User: How can a small protein grip an exposed strand edge, where backbone groups need hydrogen-bond partners and the surrounding side chains mix charge with aromatic surface? My target is an RNase H type-1 domain-containing protein from Triticinae.

Target sequence: MAGWVKLNTDGSFAVNGTAGAGMVLRDDKGNVIYSACRELFSCREILEAELCACMEGLSFAIQRSDLPIIIEMDSIIAVKLIQAMDIDRSIYSSLVKEIRHLMSLRDSCITHINRTQNKVCDSLAKFARQEGRTMTWVGSGPSVSLELAEADCMDIEI

Starting 90-residue minibinder: NRREDREAFDKAVRELKRVAEENGLSASVDEDEEKRITTIDVRDASGKIKLGIKIVEAPGGPNIPVPATEAIDQLKLDIVFEYRALAQAA

Here is the predicted structure of the unmutated complex.
């Protein structure tokens, strides 16, 4: 959509209690402006990791752009919780409230996408979780060049 | 102003290194002018990278951009609030 930035996010959680977030911000021409992964602490399950990733990604995008934001997630449950008009009564009500607040700072919309459309964020979230790392990539380099820069550490699937 | 941008970047890196050292971590910067890539790594006492930034400059784009200093500021916050306890013995 012309004049909008697109934010993709994904969460990763393992039964050993480790979690990670992945995020990618693109301009309206599809160029990657920023991408990041974050090690997440104190997540209890995958839905919490997805919501934390959305919150972190929104904060990330708002700091870097005044433009309207399209948020894309592959968790239908997370999307439905955020889109609901009712007061959220789940244990994640504080996260949902903060996400809705951040969305109110810009013209924004959230939509569900298939997991196959979110592979970069999936790879970033898993990398952060598995390696215990928080990393930021700045610039418009292709996903392949980011993978090559990480070649001596761990695979990040493109 | 490219000189002012470079001075701001250098200052942010010095502050990052100080904050890292105060928390038992070490920060390093590598600038590869041929590939136009700047890498900032923050390592724990064992030498394992815990935090980092990789800046990939587009051809014809600005040199060290203001967004890079914002990412460095976030690294400082991450060290202070998330990794301080990791610098202590278990």
């Amino acid at each position: 959509m012309a004049g909008w930035v697109k934010l993709n996010t994904d969460g990763s959680f393992a039964v050993n209690g480790t979690a990670g977030a992945g995020m990618v911000l693109r301009d309206d021409k599809g160029n990657v402006i920023y991408s990041a992964c974050r090690e997440l602490f104190s997540c209890r399950e995958i839905l919490e990791a997805e919501l934390c990733a959305c919150m972190e990604g929104l904060s990330f995008a708002i700091q870097r752009s005044d433009l309207p934001i399209i948020i894309e997630m592959d968790s239908i449950i997370a999307v439905k919780l955020i889109q609901a008009m009712d007061i959220d009564r789940s244990i994640y009500s504080s996260l949902v409230k903060e996400i809705r607040h951040l969305m109110s700072l810009r013209d924004s919309c959230i939509t569900h996408i298939n997991r196959t459309q979110n592979k970069v964020c999936d790879s970033l979230a898993k990398f952060a979780r598995q390696e215990g790392r928080t990393m930021t990539w700045v610039g418009s380099g292709p996903s392949v060049s980011l993978e090559l820069a990480e070649a001596d550490c761990m695979d990040i699937e493109i | 102003n490219r000189r002012e941008d470079r001075e701001a970047f250098d200052k942010a890196v010095r502050e990052l290194k100080r904050v890292a050292e105060e928390n038992g971590l070490s920060a390093s910067v590598d600038e590869d002018e041929e590939k136009r890539i700047t890498t900032i790594d923050v390592r724990d006492a064992s030498g394992k990278i815990k935090l980092g930034i990789k800046i990939v400059e587009a051809p014809g784009g600005p040199n060290i951009p203001v967004p890079a200093t914002e990412a460095i500021d976030q690294l400082k916050l991450d060290i202070v609030f998330e990794y301080r306890a990791l610098a202590q013995a278990a």

Model: The binder lays its third strand alongside target Thr134 to Val138, pairing backbone to backbone, while its second helix meets target Arg38, Glu39 and Phe41. All structures and binding outcomes here are predicted, not measured. Each variant is built on and compared with the best design so far, called the reference.

User: What happens with arginine in place of Lys50 and phenylalanine in place of Val56?

Model: This variant ranks higher and becomes the reference. Both positions lie on the binder's pairing strand and keep their backbone hydrogen bonds. Arg50 adds a salt bridge to target Glu39, while the Phe56 ring reaches target Trp137, Gly141 and Pro142, which valine does not. Either gain could matter, since the swaps come together.

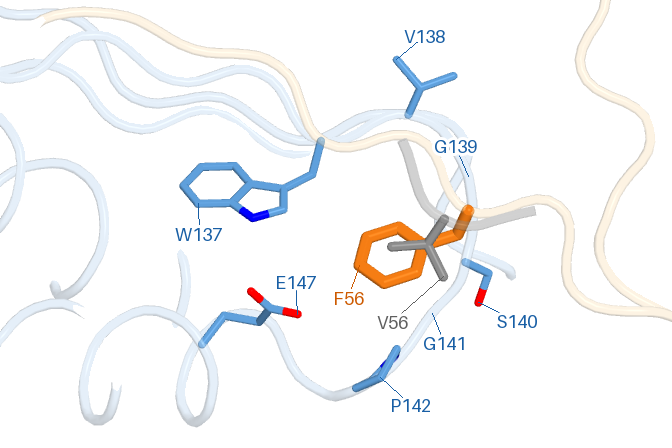
Phenylalanine (orange) in place of Val56 (gray), with target residues including Trp137, Gly141 and Pro142 in blue. Dashes in these pictures mark polar contacts in a single prediction; the text goes by what most predictions agree on, which may be fewer bonds.

User: And valine in place of Ile49, with tryptophan in place of Tyr83?

Model: The pair ranks lower. In the binder's loop, Val49 still rests against target Arg133 and adds a backbone hydrogen bond to it. On the helix, Tyr83 hydrogen-bonds to target Glu39 and Thr134 and touches Phe41, whereas tryptophan finds no lasting partner. Binder Glu82 also leaves that phenylalanine. Losing tyrosine's combination of ring and hydroxyl is the likelier cause.

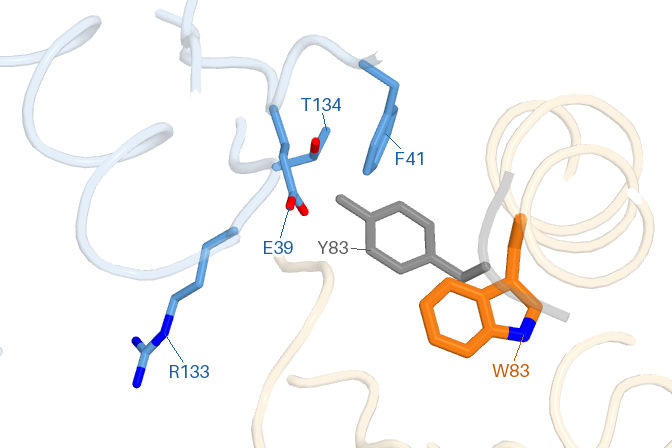
Tryptophan in place of Tyr83, shown with target Glu39, Phe41 and Thr134.

User: What about valine in place of Ile49 alongside tyrosine in place of Phe56?

Model: The rank is about the same, so the reference stays. Binder Val49 keeps the contact with target Arg133. Tyrosine preserves the ring's packing around target Trp137, extends it to Gly139 and Ser140, and hydrogen-bonds to Glu147, but these additions bring no evident advantage.

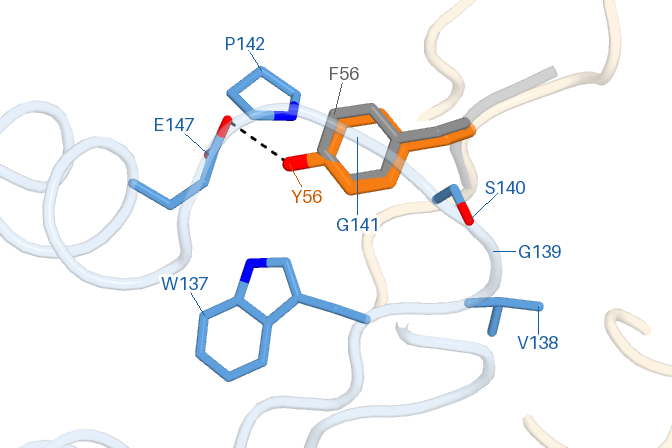
Tyrosine in place of Phe56, with target Trp137, Gly141, Pro142 and Glu147.

User: Does serine in place of Ala58 matter?

Model: It leaves the ranking essentially unchanged. Neither residue at this binder loop position holds on to the target. A salt bridge appears elsewhere, between binder Glu70 and target Arg64, without lifting the design.

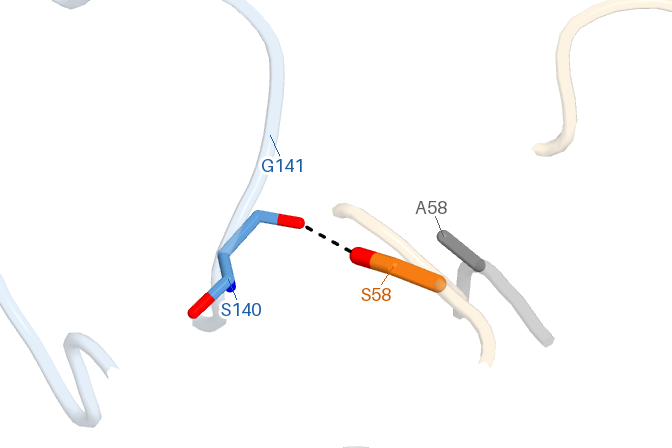
Serine in place of Ala58, with target Ser140 and Gly141.

User: How does valine in place of Ile49 do alone?

Model: It ranks level with the reference. The shorter branched side chain still lies against target Arg133, although binder Glu82 loses touch with target Phe41. This supports tryptophan as the source of the earlier pair's drop.

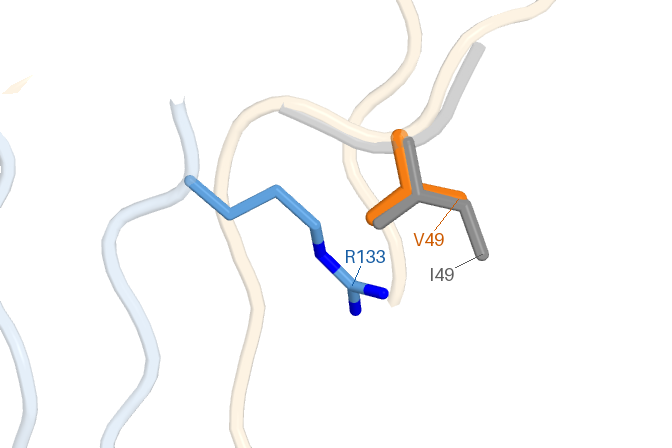
Valine in place of Ile49, beside target Arg133.

User: Suppose we put isoleucine in place of both Leu51 and Phe56?

Model: That is predicted to impair binding. On the strand, Ile51 settles against target Thr134, which leucine only grazes. Ile56 touches target Trp137 and Val144 but gives up Gly141 and Pro142. Binder Ile55 also loses target Val138, and binder Tyr83 its hydrogen bond to target Thr134. A flat ring may suit the glycine-rich target loop better, though neither swap is isolated.

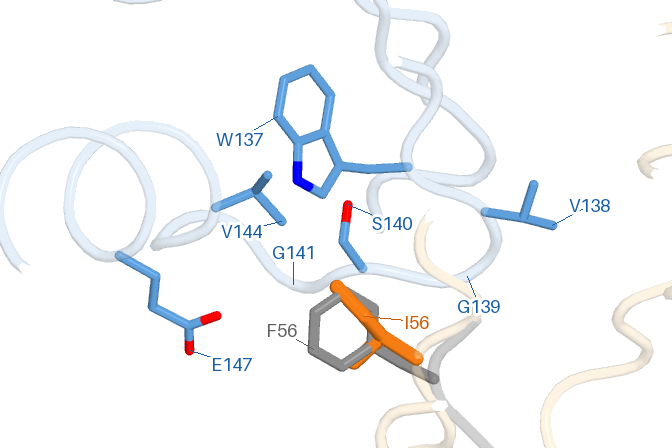
Isoleucine in place of Phe56, with target Trp137, Gly141 and Val144.

User: What does asparagine in place of Lys54 do?

Model: It ranks worse. This strand position keeps its backbone pairing and its contact with target Trp137, but short, neutral asparagine cannot replace lysine's salt bridge to target Glu147. That loss probably outweighs the new contacts a binder loop makes with target Ile33 and Val138.

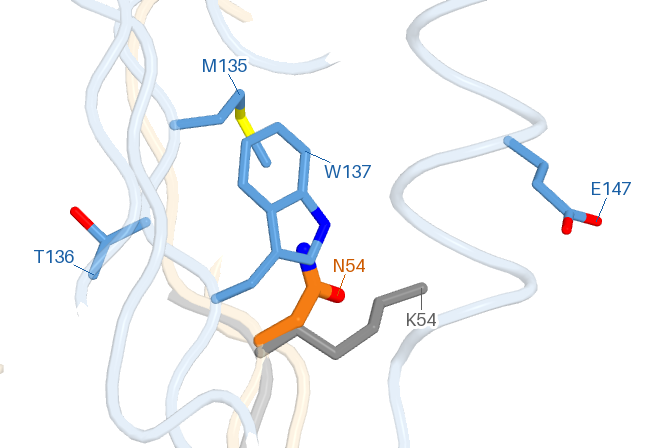
Asparagine in place of Lys54, with target Thr136, Trp137 and Glu147.

User: And next door, valine in place of Ile55?

Model: Predicted binding hardly moves. Both branched side chains suit a strand and both meet target Val138, so isoleucine's extra carbon seems dispensable.

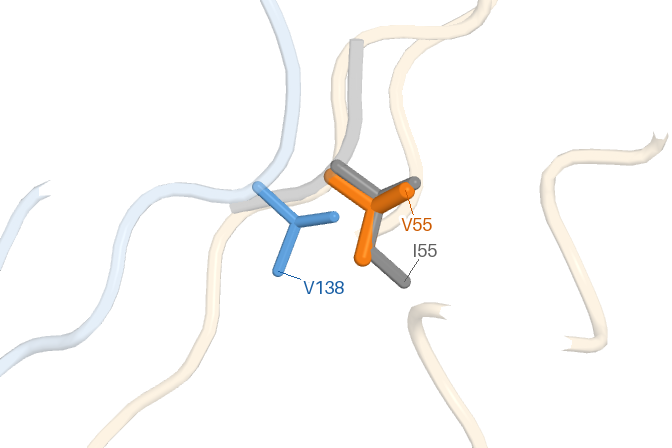
Valine in place of Ile55, beside target Val138.

User: How about glutamate in place of Val66?

Model: The variant ranks much like the reference. Valine in this binder loop leans on target Tyr34 and Arg64, while glutamate forms no stable contact, even with the arginine. Binder Tyr83 also loses its hydrogen bond to target Thr134. The contacts do not explain why these losses are tolerated.

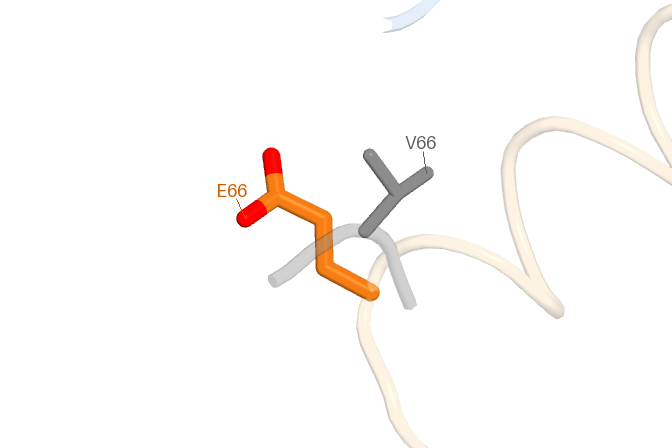
Glutamate in place of Val66, with the old binder overlaid on the new pose and no target residue near enough to draw.

User: What follows from glutamate in place of Leu86?

Model: There is no real change in rank. The binder helix gives up leucine's contact with target Phe41, and the bond from binder Tyr83 to target Thr134 again disappears. Neither interaction appears essential in this setting.

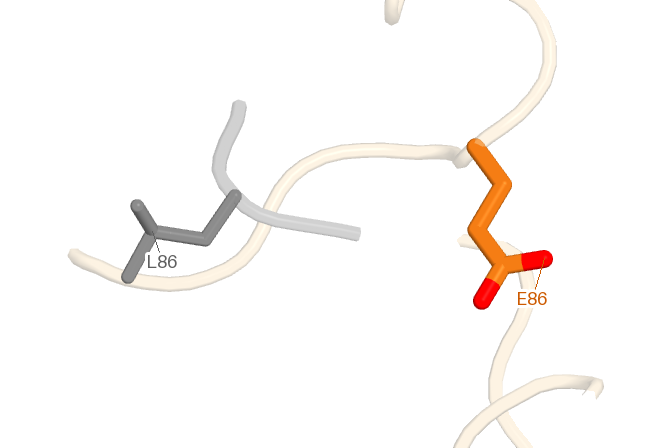
Glutamate in place of Leu86, with the old binder superimposed on the new pose and no target residue within drawing range.

User: Is leucine in place of Ile49 any different from the reference?

Model: It ranks about equally. Leucine also sits against target Arg133, while binder Tyr83 lets go of target Thr134. Isoleucine, valine and leucine all seem to supply enough nonpolar surface at this loop position, and isoleucine stays.

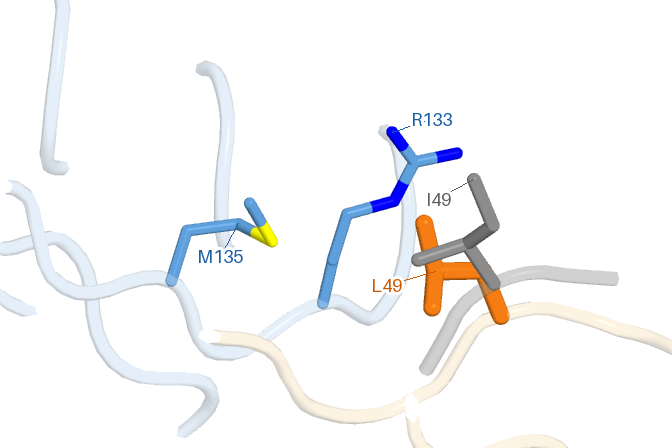
Leucine in place of Ile49, with target Arg133 and Met135.

User: What about tyrosine in place of Ala71?

Model: This swap is predicted to improve binding and is carried forward. Alanine, on the binder's second helix, only brushes target Arg64 and Val138. Tyrosine presses against both and reaches target Phe60 and Thr136 too. The larger ring probably fills space left open between the target's helix and strand.

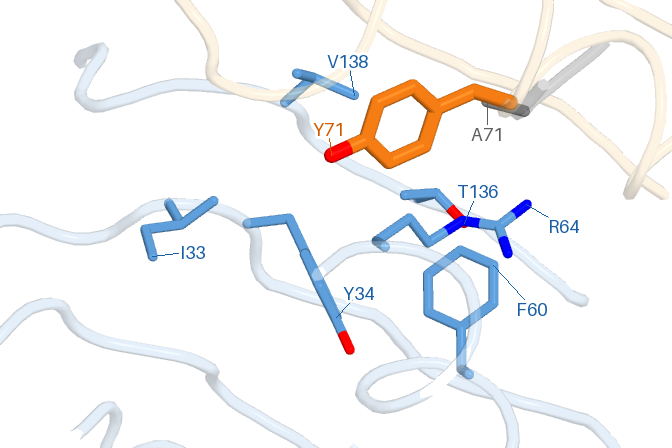
Tyrosine in place of Ala71, among target Phe60, Arg64, Thr136 and Val138.

User: How does leucine in place of Lys54 fare?

Model: It ranks lower than the new reference. Leucine preserves the strand pairing and the contact with target Trp137 but loses the salt bridge to target Glu147. A close approach of like charges, binder Glu82 and target Glu56, also disappears without rescuing the variant. With both polar and nonpolar replacements falling behind, lysine's charge looks important.

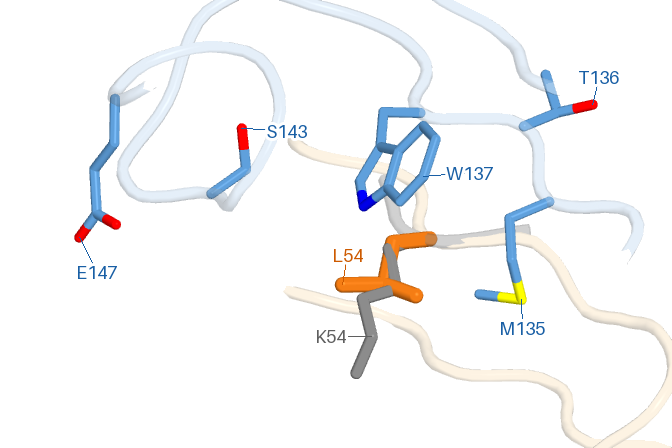
Leucine in place of Lys54, with target Trp137, Ser143 and Glu147.

User: And isoleucine in place of Glu82?

Model: The ranking holds roughly steady, and the swap is not kept. It removes the helix's negative charge near target Glu56 and adds packing against target Phe41. Both sound favorable, so the contacts leave this result unexplained.

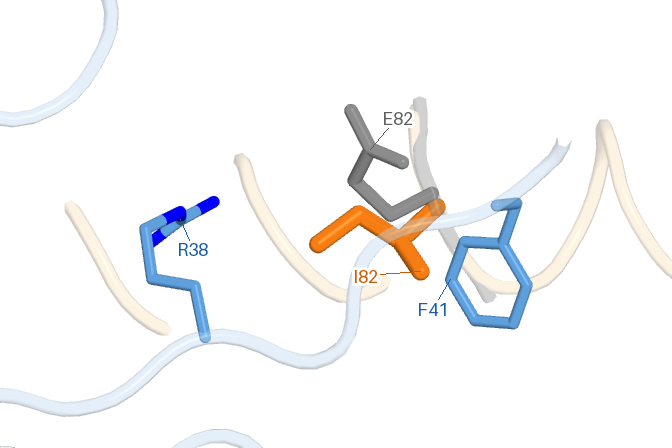
Isoleucine in place of Glu82, with target Arg38 and Phe41.

User: What of methionine in place of Arg50 together with asparagine in place of Lys54?

Model: Together they rank worse. Methionine loses the salt bridge to target Glu39 and the hydrogen bond to the backbone of target Gly132. Asparagine trades the bridge to target Glu147 for a hydrogen bond to target Ser143. Strand pairing survives, and binder Glu82 no longer crowds target Glu56, so the lost charge pairs are the likely cost. Since asparagine alone already lowers the rank, methionine's share is uncertain.

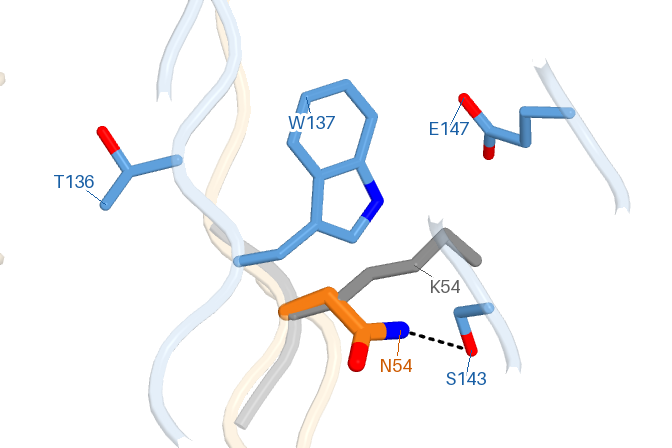
Asparagine in place of Lys54, with target Trp137, Ser143 and Glu147.

User: What happens with leucine in place of Glu82?

Model: The design ranks better and becomes the reference. Leucine removes the like-charge approach to target Glu56, though it only skims target Phe41. Elsewhere, binder Ala85 now meets that ring, and binder Ile49 gains a backbone hydrogen bond to target Arg133. Charge removal alone is an insufficient explanation, because isoleucine does the same. Leucine's greater preference for helices may help this segment settle.

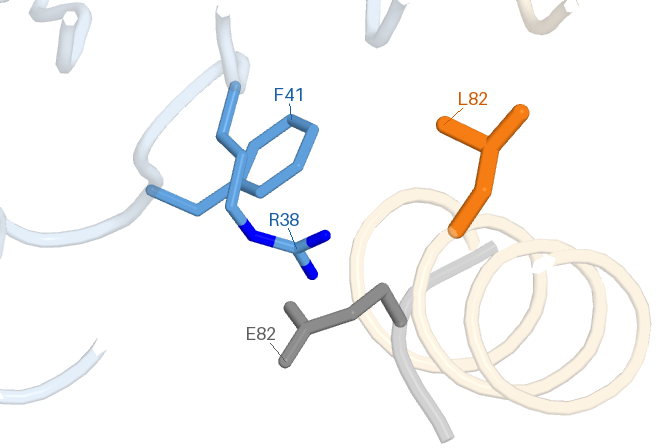
Leucine in place of Glu82, with target Arg38 and Phe41.

User: Which design ranks highest overall?

Model: The one carrying Arg50, Phe56, Tyr71 and Leu82. It ranks far above the start, and its interface is predicted with confidence.

Its sequence: NRREDREAFDKAVRELKRVAEENGLSASVDEDEEKRITTIDVRDASGKIRLGIKIFEAPGGPNIPVPATEYIDQLKLDIVFLYRALAQAA

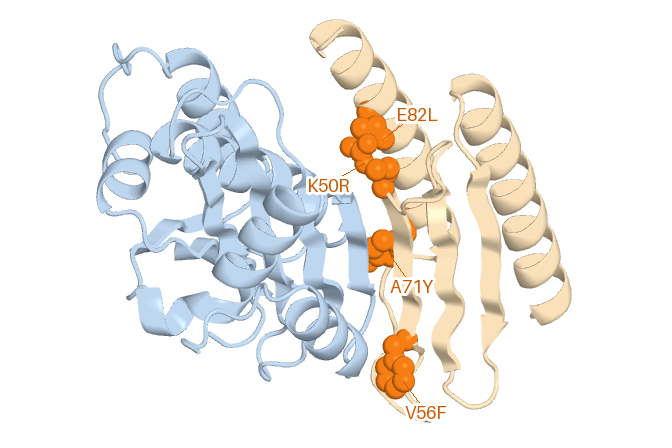
The whole final complex, with the target pale blue, the binder pale orange and side chains that differ from the start as orange spheres.

User: So what does this target want from a binder?

Model: The predictions favor a strand, binder positions 50 to 56, paired with target Thr134 to Val138 and carrying long, positive side chains. Lys54 facing target Glu147 has the clearest support. Arg50 facing target Glu39 also fits, though it never changes alone. Position 56 appears to suit an aromatic ring, phenylalanine or tyrosine, against the target loop around Gly141.

On the binder helix, they favor tyrosine at 71 against target Arg64, Thr136 and Val138, and leucine at 82. In the final model, binder Asp78 pairs with target Arg38, while binder Phe81 and Ala85 cover target Phe41. Binder positions 49 and 55 accept similar aliphatic residues, and 58, 66 and 86 tolerate the polar swaps tried.

The predictions argue against neutral replacements for binder Lys54 and favor leucine over an acid near target Glu56. They also caution against tryptophan at binder position 83, even though Tyr83 is not among the final model's contacts, and against isoleucine at 51 and 56 together. Extra contacts alone do not ensure better predicted binding.